# Mutations in a minibinder against a Streptococcus YokE-like protein

The target was a YokE-like PH domain-containing protein from Streptococcus.

Target sequence: MFKYYQPDYINRVKAELGYDSDSLNINVRNNAASFGRIMLLGHLAALTSKFYHLFLEKDGLLFIQRGTYSNKLLKDKSFFISHDAIQEVVLKKGPISYKMTIVDTENKKTHFLINKVLLGAPWQKESLAKLIEIYG

Starting binder sequence: DELTDLAKAIAKAKSFSEYIKYGKKFFKVLAKEGDSDEAIKILKENGIDPEFLQNIVQELLSFDDLEDD

All structures and changes in binding described here were predicted by a computational model, and none was measured.

## E51Q and Q58S

Together, E51Q and Q58S in binder helix 4 lowered predicted affinity, so the starting design remained the baseline. Q51 still lay against target F2 but lost the glutamate's hydrogen bonds to the F2 backbone and target N71. S58 preserved the glutamine's interactions with target R29, F51 and N115 and added packing against R29. The lost bonds made position 51 the likelier cause, although the two effects were not separated.

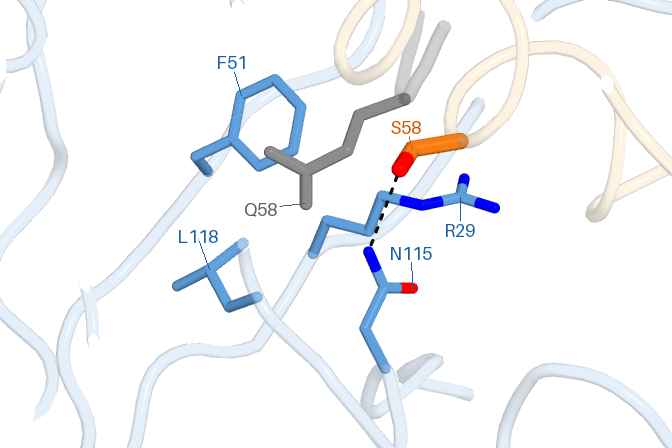
Binder mutation Q58S near target R29, F51 and N115, with the old side chain in gray, the new one in orange and target residues in blue. The close-ups each come from a single predicted structure, whose polar contacts are dashed; the text follows the consensus of the predictions, so the two can differ.

## E59P and L61I

The mutant combining E59P in helix 4 with L61I in the following loop was predicted to bind better and became the baseline. P59 retained contact with target A46, reached F51 and formed a backbone hydrogen bond to S49. I61 stayed against target I96 and gained a backbone hydrogen bond to R29. Both new side chains restrict backbone motion, which may have positioned this segment for bonding, but neither could be credited alone.

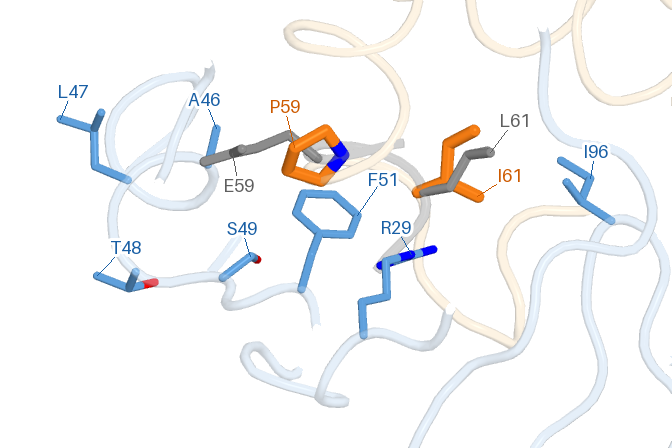
Binder mutations E59P and L61I with target R29, A46, S49, F51 and I96.

## Q54V

Predicted affinity fell sharply with Q54V in helix 4. The glutamine had rested against target L118 and L119 and hydrogen-bonded to the L119 backbone. Valine touched target F2 and L119 but could not supply that bond, and binder Q58 lost its backbone bond to target R29. Despite its leucines, this target loop appeared to need a polar partner for its main chain.

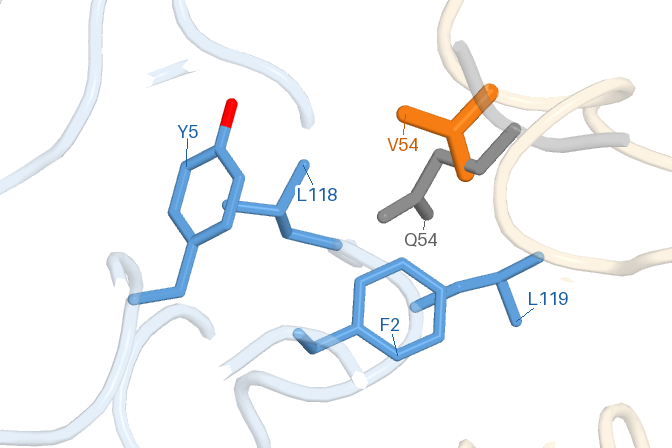
Binder mutation Q54V among target F2, Y5, L118 and L119.

## L30G

L30G in helix 2 weakened predicted binding. Leucine had covered target V117 and L119, whereas glycine only grazed V117, and neighboring binder A31 lost contact with target I96. Reduced hydrophobic burial was the likely cost, perhaps compounded by glycine's tendency to loosen a helix.

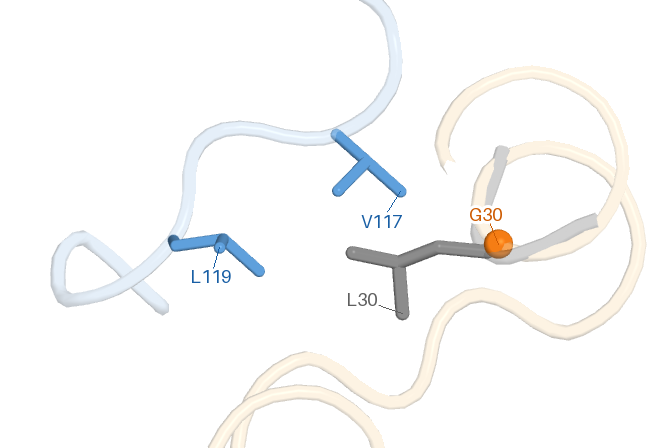
Binder mutation L30G beside target V117 and L119.

## Q54N

The Q54N mutant was predicted to bind worse. Asparagine kept the packing against target L118 and L119 and the bond to the L119 backbone, but the binder shifted on the target. Contacts formed elsewhere, including hydrogen bonds to target V117 and R29, while others with target I96, M1 and Y69 disappeared. The shorter amide may have reached its partner only at the expense of the wider fit, a smaller penalty than valine's.

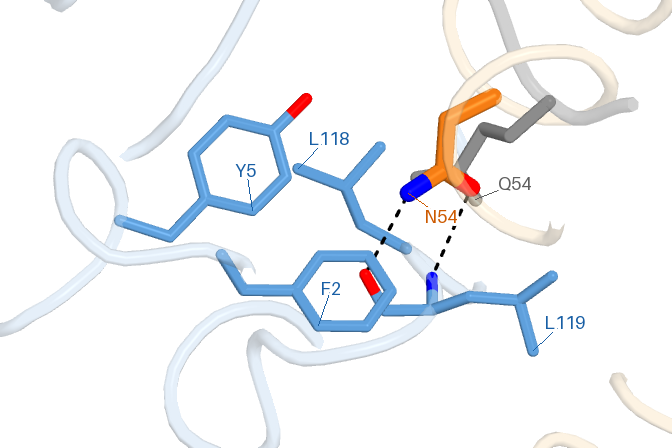
Binder mutation Q54N with target F2, Y5, L118 and L119.

## P59L and F63E

Pairing P59L with F63E was predicted to be damaging. L59 packed against target F51, T68 and Y69 but lacked the backbone bond to S49. In the baseline, F63 in the binder's final loop lay among target K92, K93, G94, Y98, K99 and L113, and glutamate exchanged that packing for a salt bridge to K99. An ion pair was plausibly a poor substitute for an enclosed ring, though either mutation could have caused the decline.

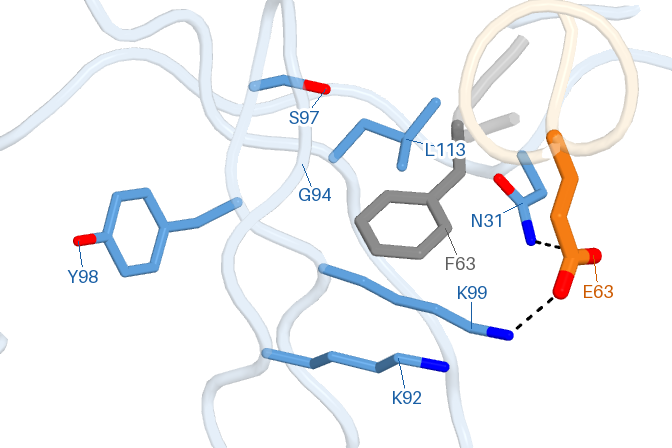
Binder mutation F63E near target K92, G94, Y98, K99 and L113.

## I56Q

Predicted affinity rose with I56Q in helix 4, and the mutation joined the baseline. Isoleucine had only brushed target A46 and Y69, and glutamine made similarly faint contact with Y69, so the site's own contacts did not explain the gain. The benefit may have been indirect: binder S36 regained a hydrogen bond to the target L118 backbone, and binder E51 regained one to target N71.

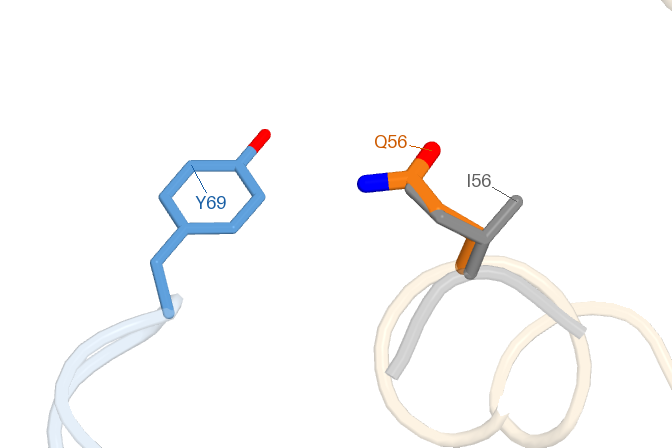
Binder mutation I56Q next to target Y69.

## E51I

With E51I, predicted binding was weaker than in the new baseline. Isoleucine maintained packing against target F2 but gave up the hydrogen bonds to the F2 backbone and N71. This suggested that hydrophobic contact was only part of what the glutamate contributed.

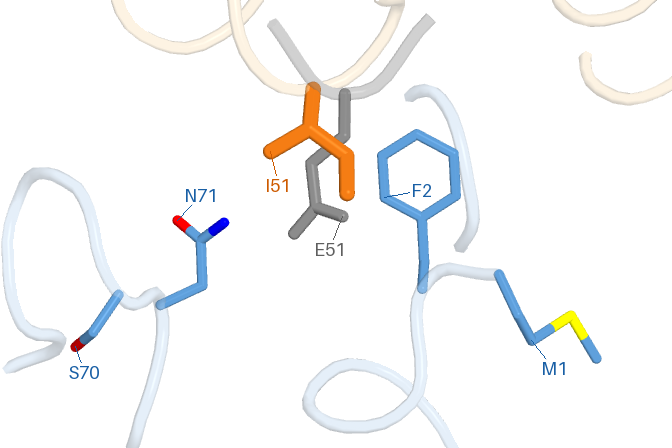
Binder mutation E51I beside target M1, F2, S70 and N71.

## E51L

E51L also lowered predicted affinity. Leucine touched target F2 without either of the glutamate's hydrogen bonds, and binder S36 lost its bond to target L118. The same outcome from differently branched hydrophobic residues pointed to the missing carboxylate more than to shape.

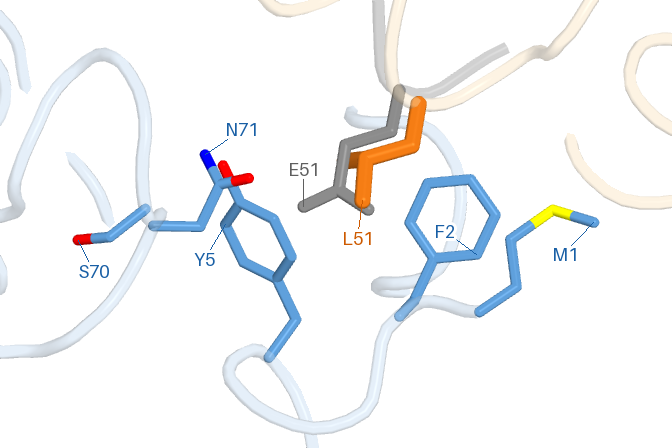
Binder mutation E51L with target M1, F2, Y5 and N71.

## P50E and N55Y

The helix 4 double mutant carrying P50E and N55Y was predicted to bind far worse. E50 kept the proline's contact with target F2 but not with M1. Y55 lay against target F2, Y5 and N71, replacing the asparagine's hydrogen bonds to N71 and the Y69 backbone, and binder E51 also lost its bond to N71. The bulky ring may have disrupted this polar cluster, but its effect could not be separated from the removal of the proline.

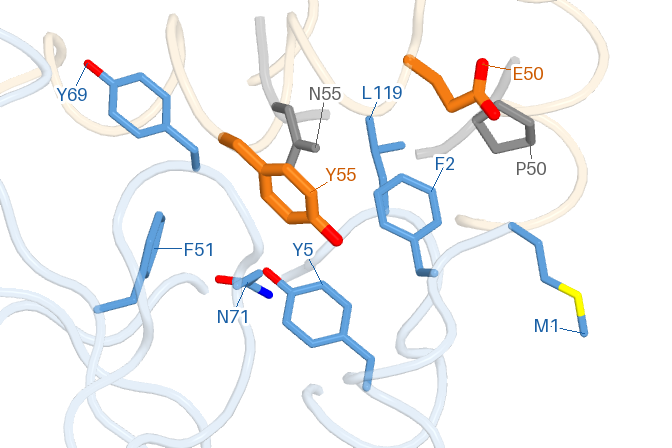
Binder mutations P50E and N55Y among target M1, F2, Y5, Y69 and N71.

## A39W

A39W in helix 3 brought a large fall in predicted affinity. Alanine had been just within reach of target L119, while tryptophan found no lasting target contact. Binder S36 lost its bonds to the backbone of target L118 and G120, and binder Q58 came away from target F51. The indole probably did not fit here and disturbed the surrounding structure.

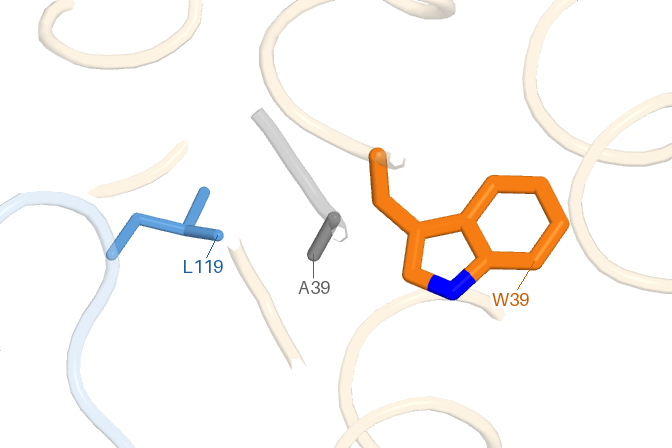
Binder mutation A39W near target L119.

## A39I

Predicted binding was much weaker with A39I as well. Isoleucine did pack against target L119, and contacts appeared elsewhere with target H43, A45 and A46, yet binder S36 again lost its bonds to the target backbone. Both replacements suggested that position 39 had little spare room, and added contacts did not compensate.

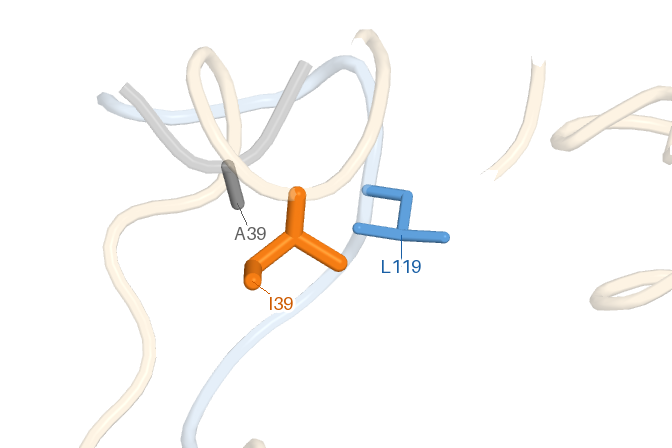
Binder mutation A39I next to target L119.

## S36T

S36T in helix 3 was predicted to be tolerated, with about the same affinity, and was not carried forward. Threonine lost the serine's hydrogen bonds to the backbone of target L118 and G120 and only skimmed V117, L118, L119 and P122. Those bonds therefore seemed dispensable, making their loss alone an unlikely explanation for the large penalties at binder position 39.

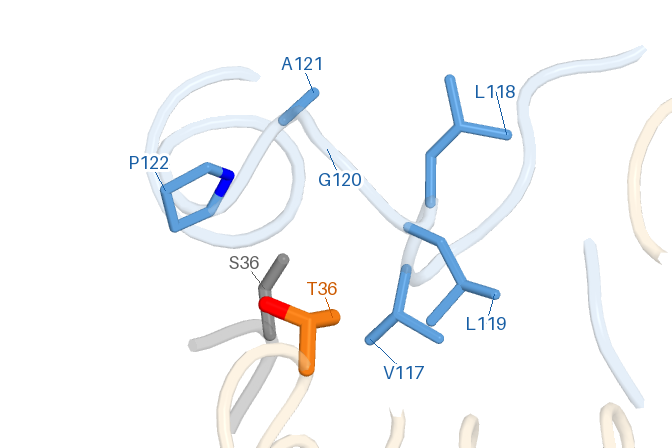
Binder mutation S36T alongside the target loop from V117 to P122.

## A31E

A31E in helix 2 left predicted affinity essentially unchanged, and the baseline kept its alanine. Glutamate stayed against target I96 and added hydrogen bonds to N115 and the K116 backbone. Meanwhile, binder I61 lost contact with target I96, and binder F63 with target K92 and K93. The local gains may have been offset by those losses in the binder's final loop.

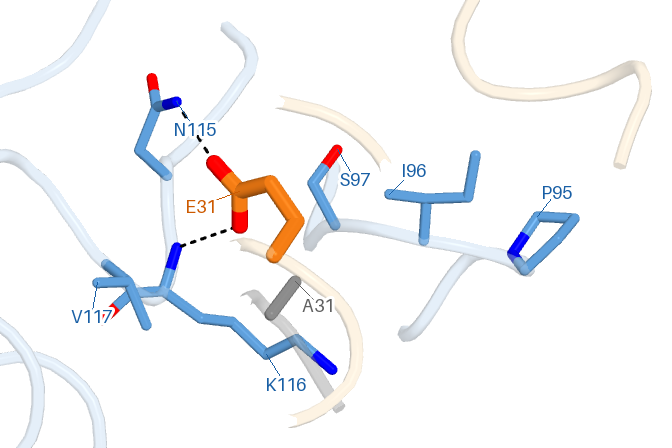
Binder mutation A31E with target I96, N115 and K116.

## Q58V

Q58V in helix 4 was predicted to be advantageous and entered the baseline. Valine gave up the hydrogen bond to target N115, kept the backbone bond to R29 and the contact with F51, and added packing against R29. Binder F16, A31 and N55 also gained packing against target H43, K116 and Y69, respectively. A compact nonpolar side chain may have suited the F51 ring and the aliphatic stretch of R29. Serine had also reached R29, but only in a mutant that included E51Q.

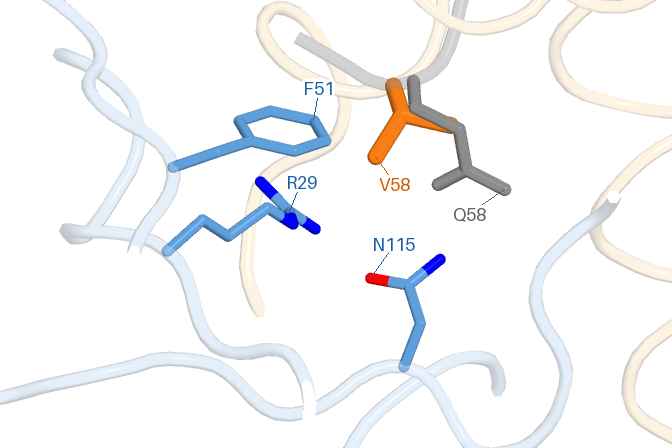
Binder mutation Q58V among target R29, F51 and N115.

## F16M

Predicted affinity was far lower after F16M in helix 2. Phenylalanine had leaned on target H43, whereas methionine held no consistent target contact. Binder E51, N55 and V58 lost interactions with target N71, Y69 and R29, respectively, and a new salt bridge from binder E67 to target K92 did not make up the difference. Such scattered changes suggested that the ring helped seat the whole binder.

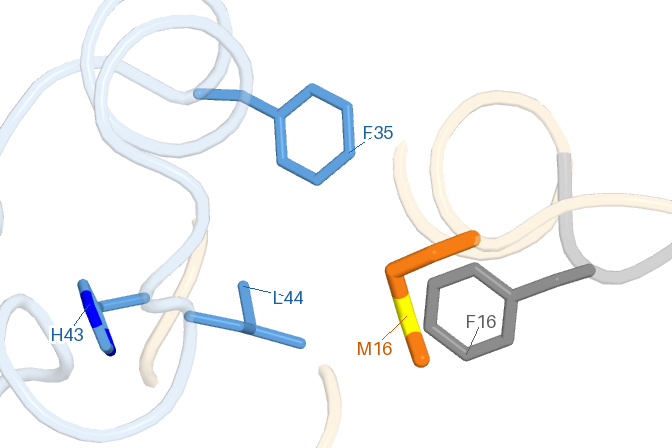
Binder mutation F16M near target F35, H43 and L44.

## K24D

K24D in helix 2 was predicted to be highly damaging. Lysine had made only glancing contact with target I96, and aspartate made none that persisted. Binder N55 lost packing against target Y69, and binder F63 against target Y98, but these changes did not readily explain the size of the drop. Charge reversal in an already acidic binder, or aspartate's poor fit in helices, may have contributed.

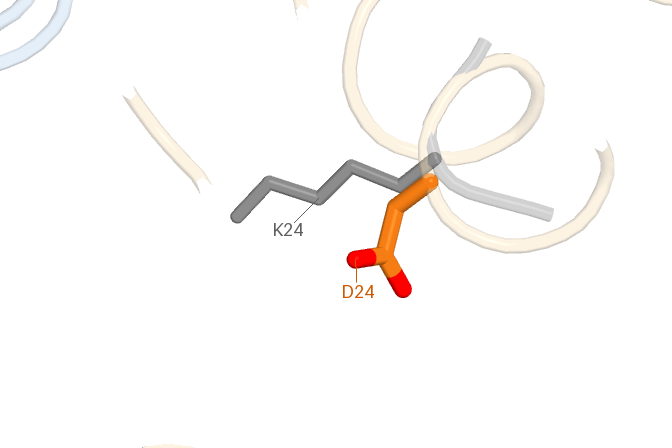
Binder mutation K24D, with no target residue close enough to be drawn.

## E51A

The E51A mutant had lower predicted affinity than the baseline. Alanine still touched target F2, but the bonds to the F2 backbone and N71 were gone, as was the packing of binder N55 against target Y69. Every replacement at position 51 had preserved F2 packing and lost these bonds, supporting the inference that the carboxylate mattered.

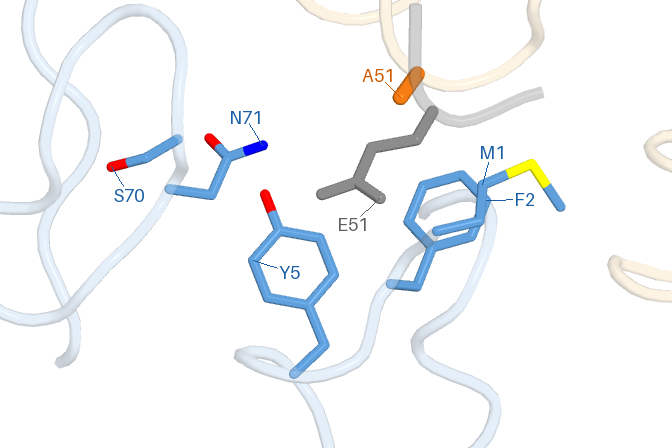
Binder mutation E51A beside target M1, F2, Y5 and N71.

## L43V and P50L

Combining L43V in helix 3 with P50L in helix 4 greatly weakened predicted binding. V43 lost the leucine's marginal contact with target L119, and L50 touched target F2 but no longer M1. Binder I40 also separated from target F2, and binder S36 lost its bonds to the target backbone. Altered packing between the helices or removal of the rigid proline could have been responsible, and neither mutation was tried alone.

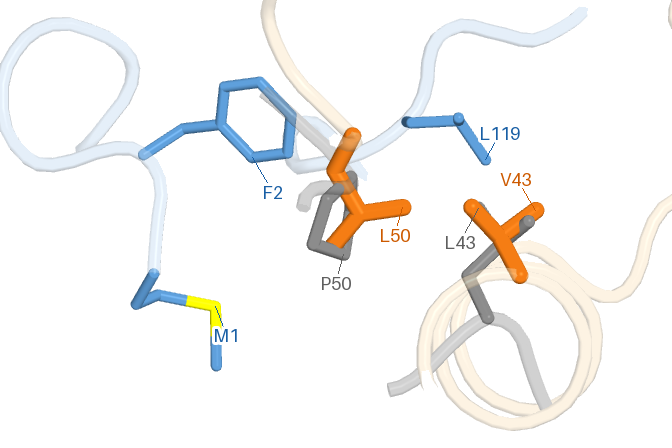
Binder mutations L43V and P50L with target M1, F2 and L119.

## The final design: I56Q, Q58V, E59P and L61I

The best design carried I56Q, Q58V, E59P and L61I, all in helix 4 or the loop just after it. It was predicted to bind far better than the starting design, and its interface was modelled with confidence.

Final binder sequence: DELTDLAKAIAKAKSFSEYIKYGKKFFKVLAKEGDSDEAIKILKENGIDPEFLQNQVVPLISFDDLEDD

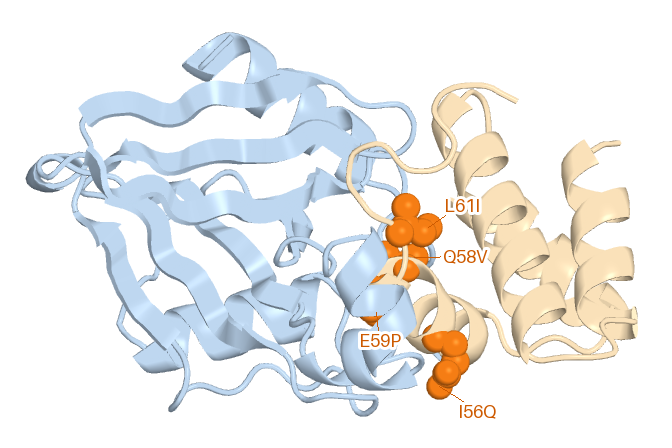
The whole final complex, with the target in pale blue, the binder in pale orange and the side chains that differ from the start as orange spheres.

The predictions favored a binder that combined hydrophobic cover for the target's loops with well-placed hydrogen bonds. Binder F27, L30 and I40 gathered around target L119, while position 54 did best with glutamine, apparently for an amide long enough to reach the L119 backbone comfortably. Near target F2 and N71, glutamate was preferred at binder position 51. Keeping binder P50 against target M1 and binder N55 bonded to target Y69 and N71 also looked favorable, though that evidence came only from double mutants.

Around target R29, S49, F51 and I96, the predictions favored the nonpolar, conformationally restricted binder residues V58, P59 and I61, which packed with their side chains and hydrogen-bonded through their backbones. Glutamine was preferred to isoleucine at peripheral position 56. An aromatic ring suited binder position 16 against target H43 and, less certainly, position 63 against the target strand residues around Y98.

The changes to avoid, according to the predictions, were enlarging binder A39, stripping the side chain from L30, replacing F16 with methionine or K24 with aspartate, shortening Q54, and making E51 or Q54 nonpolar. Threonine at binder position 36 and glutamate at 31 were tolerated without predicted benefit, so the hydrogen bonds most worth preserving appeared to be those of binder E51 and Q54.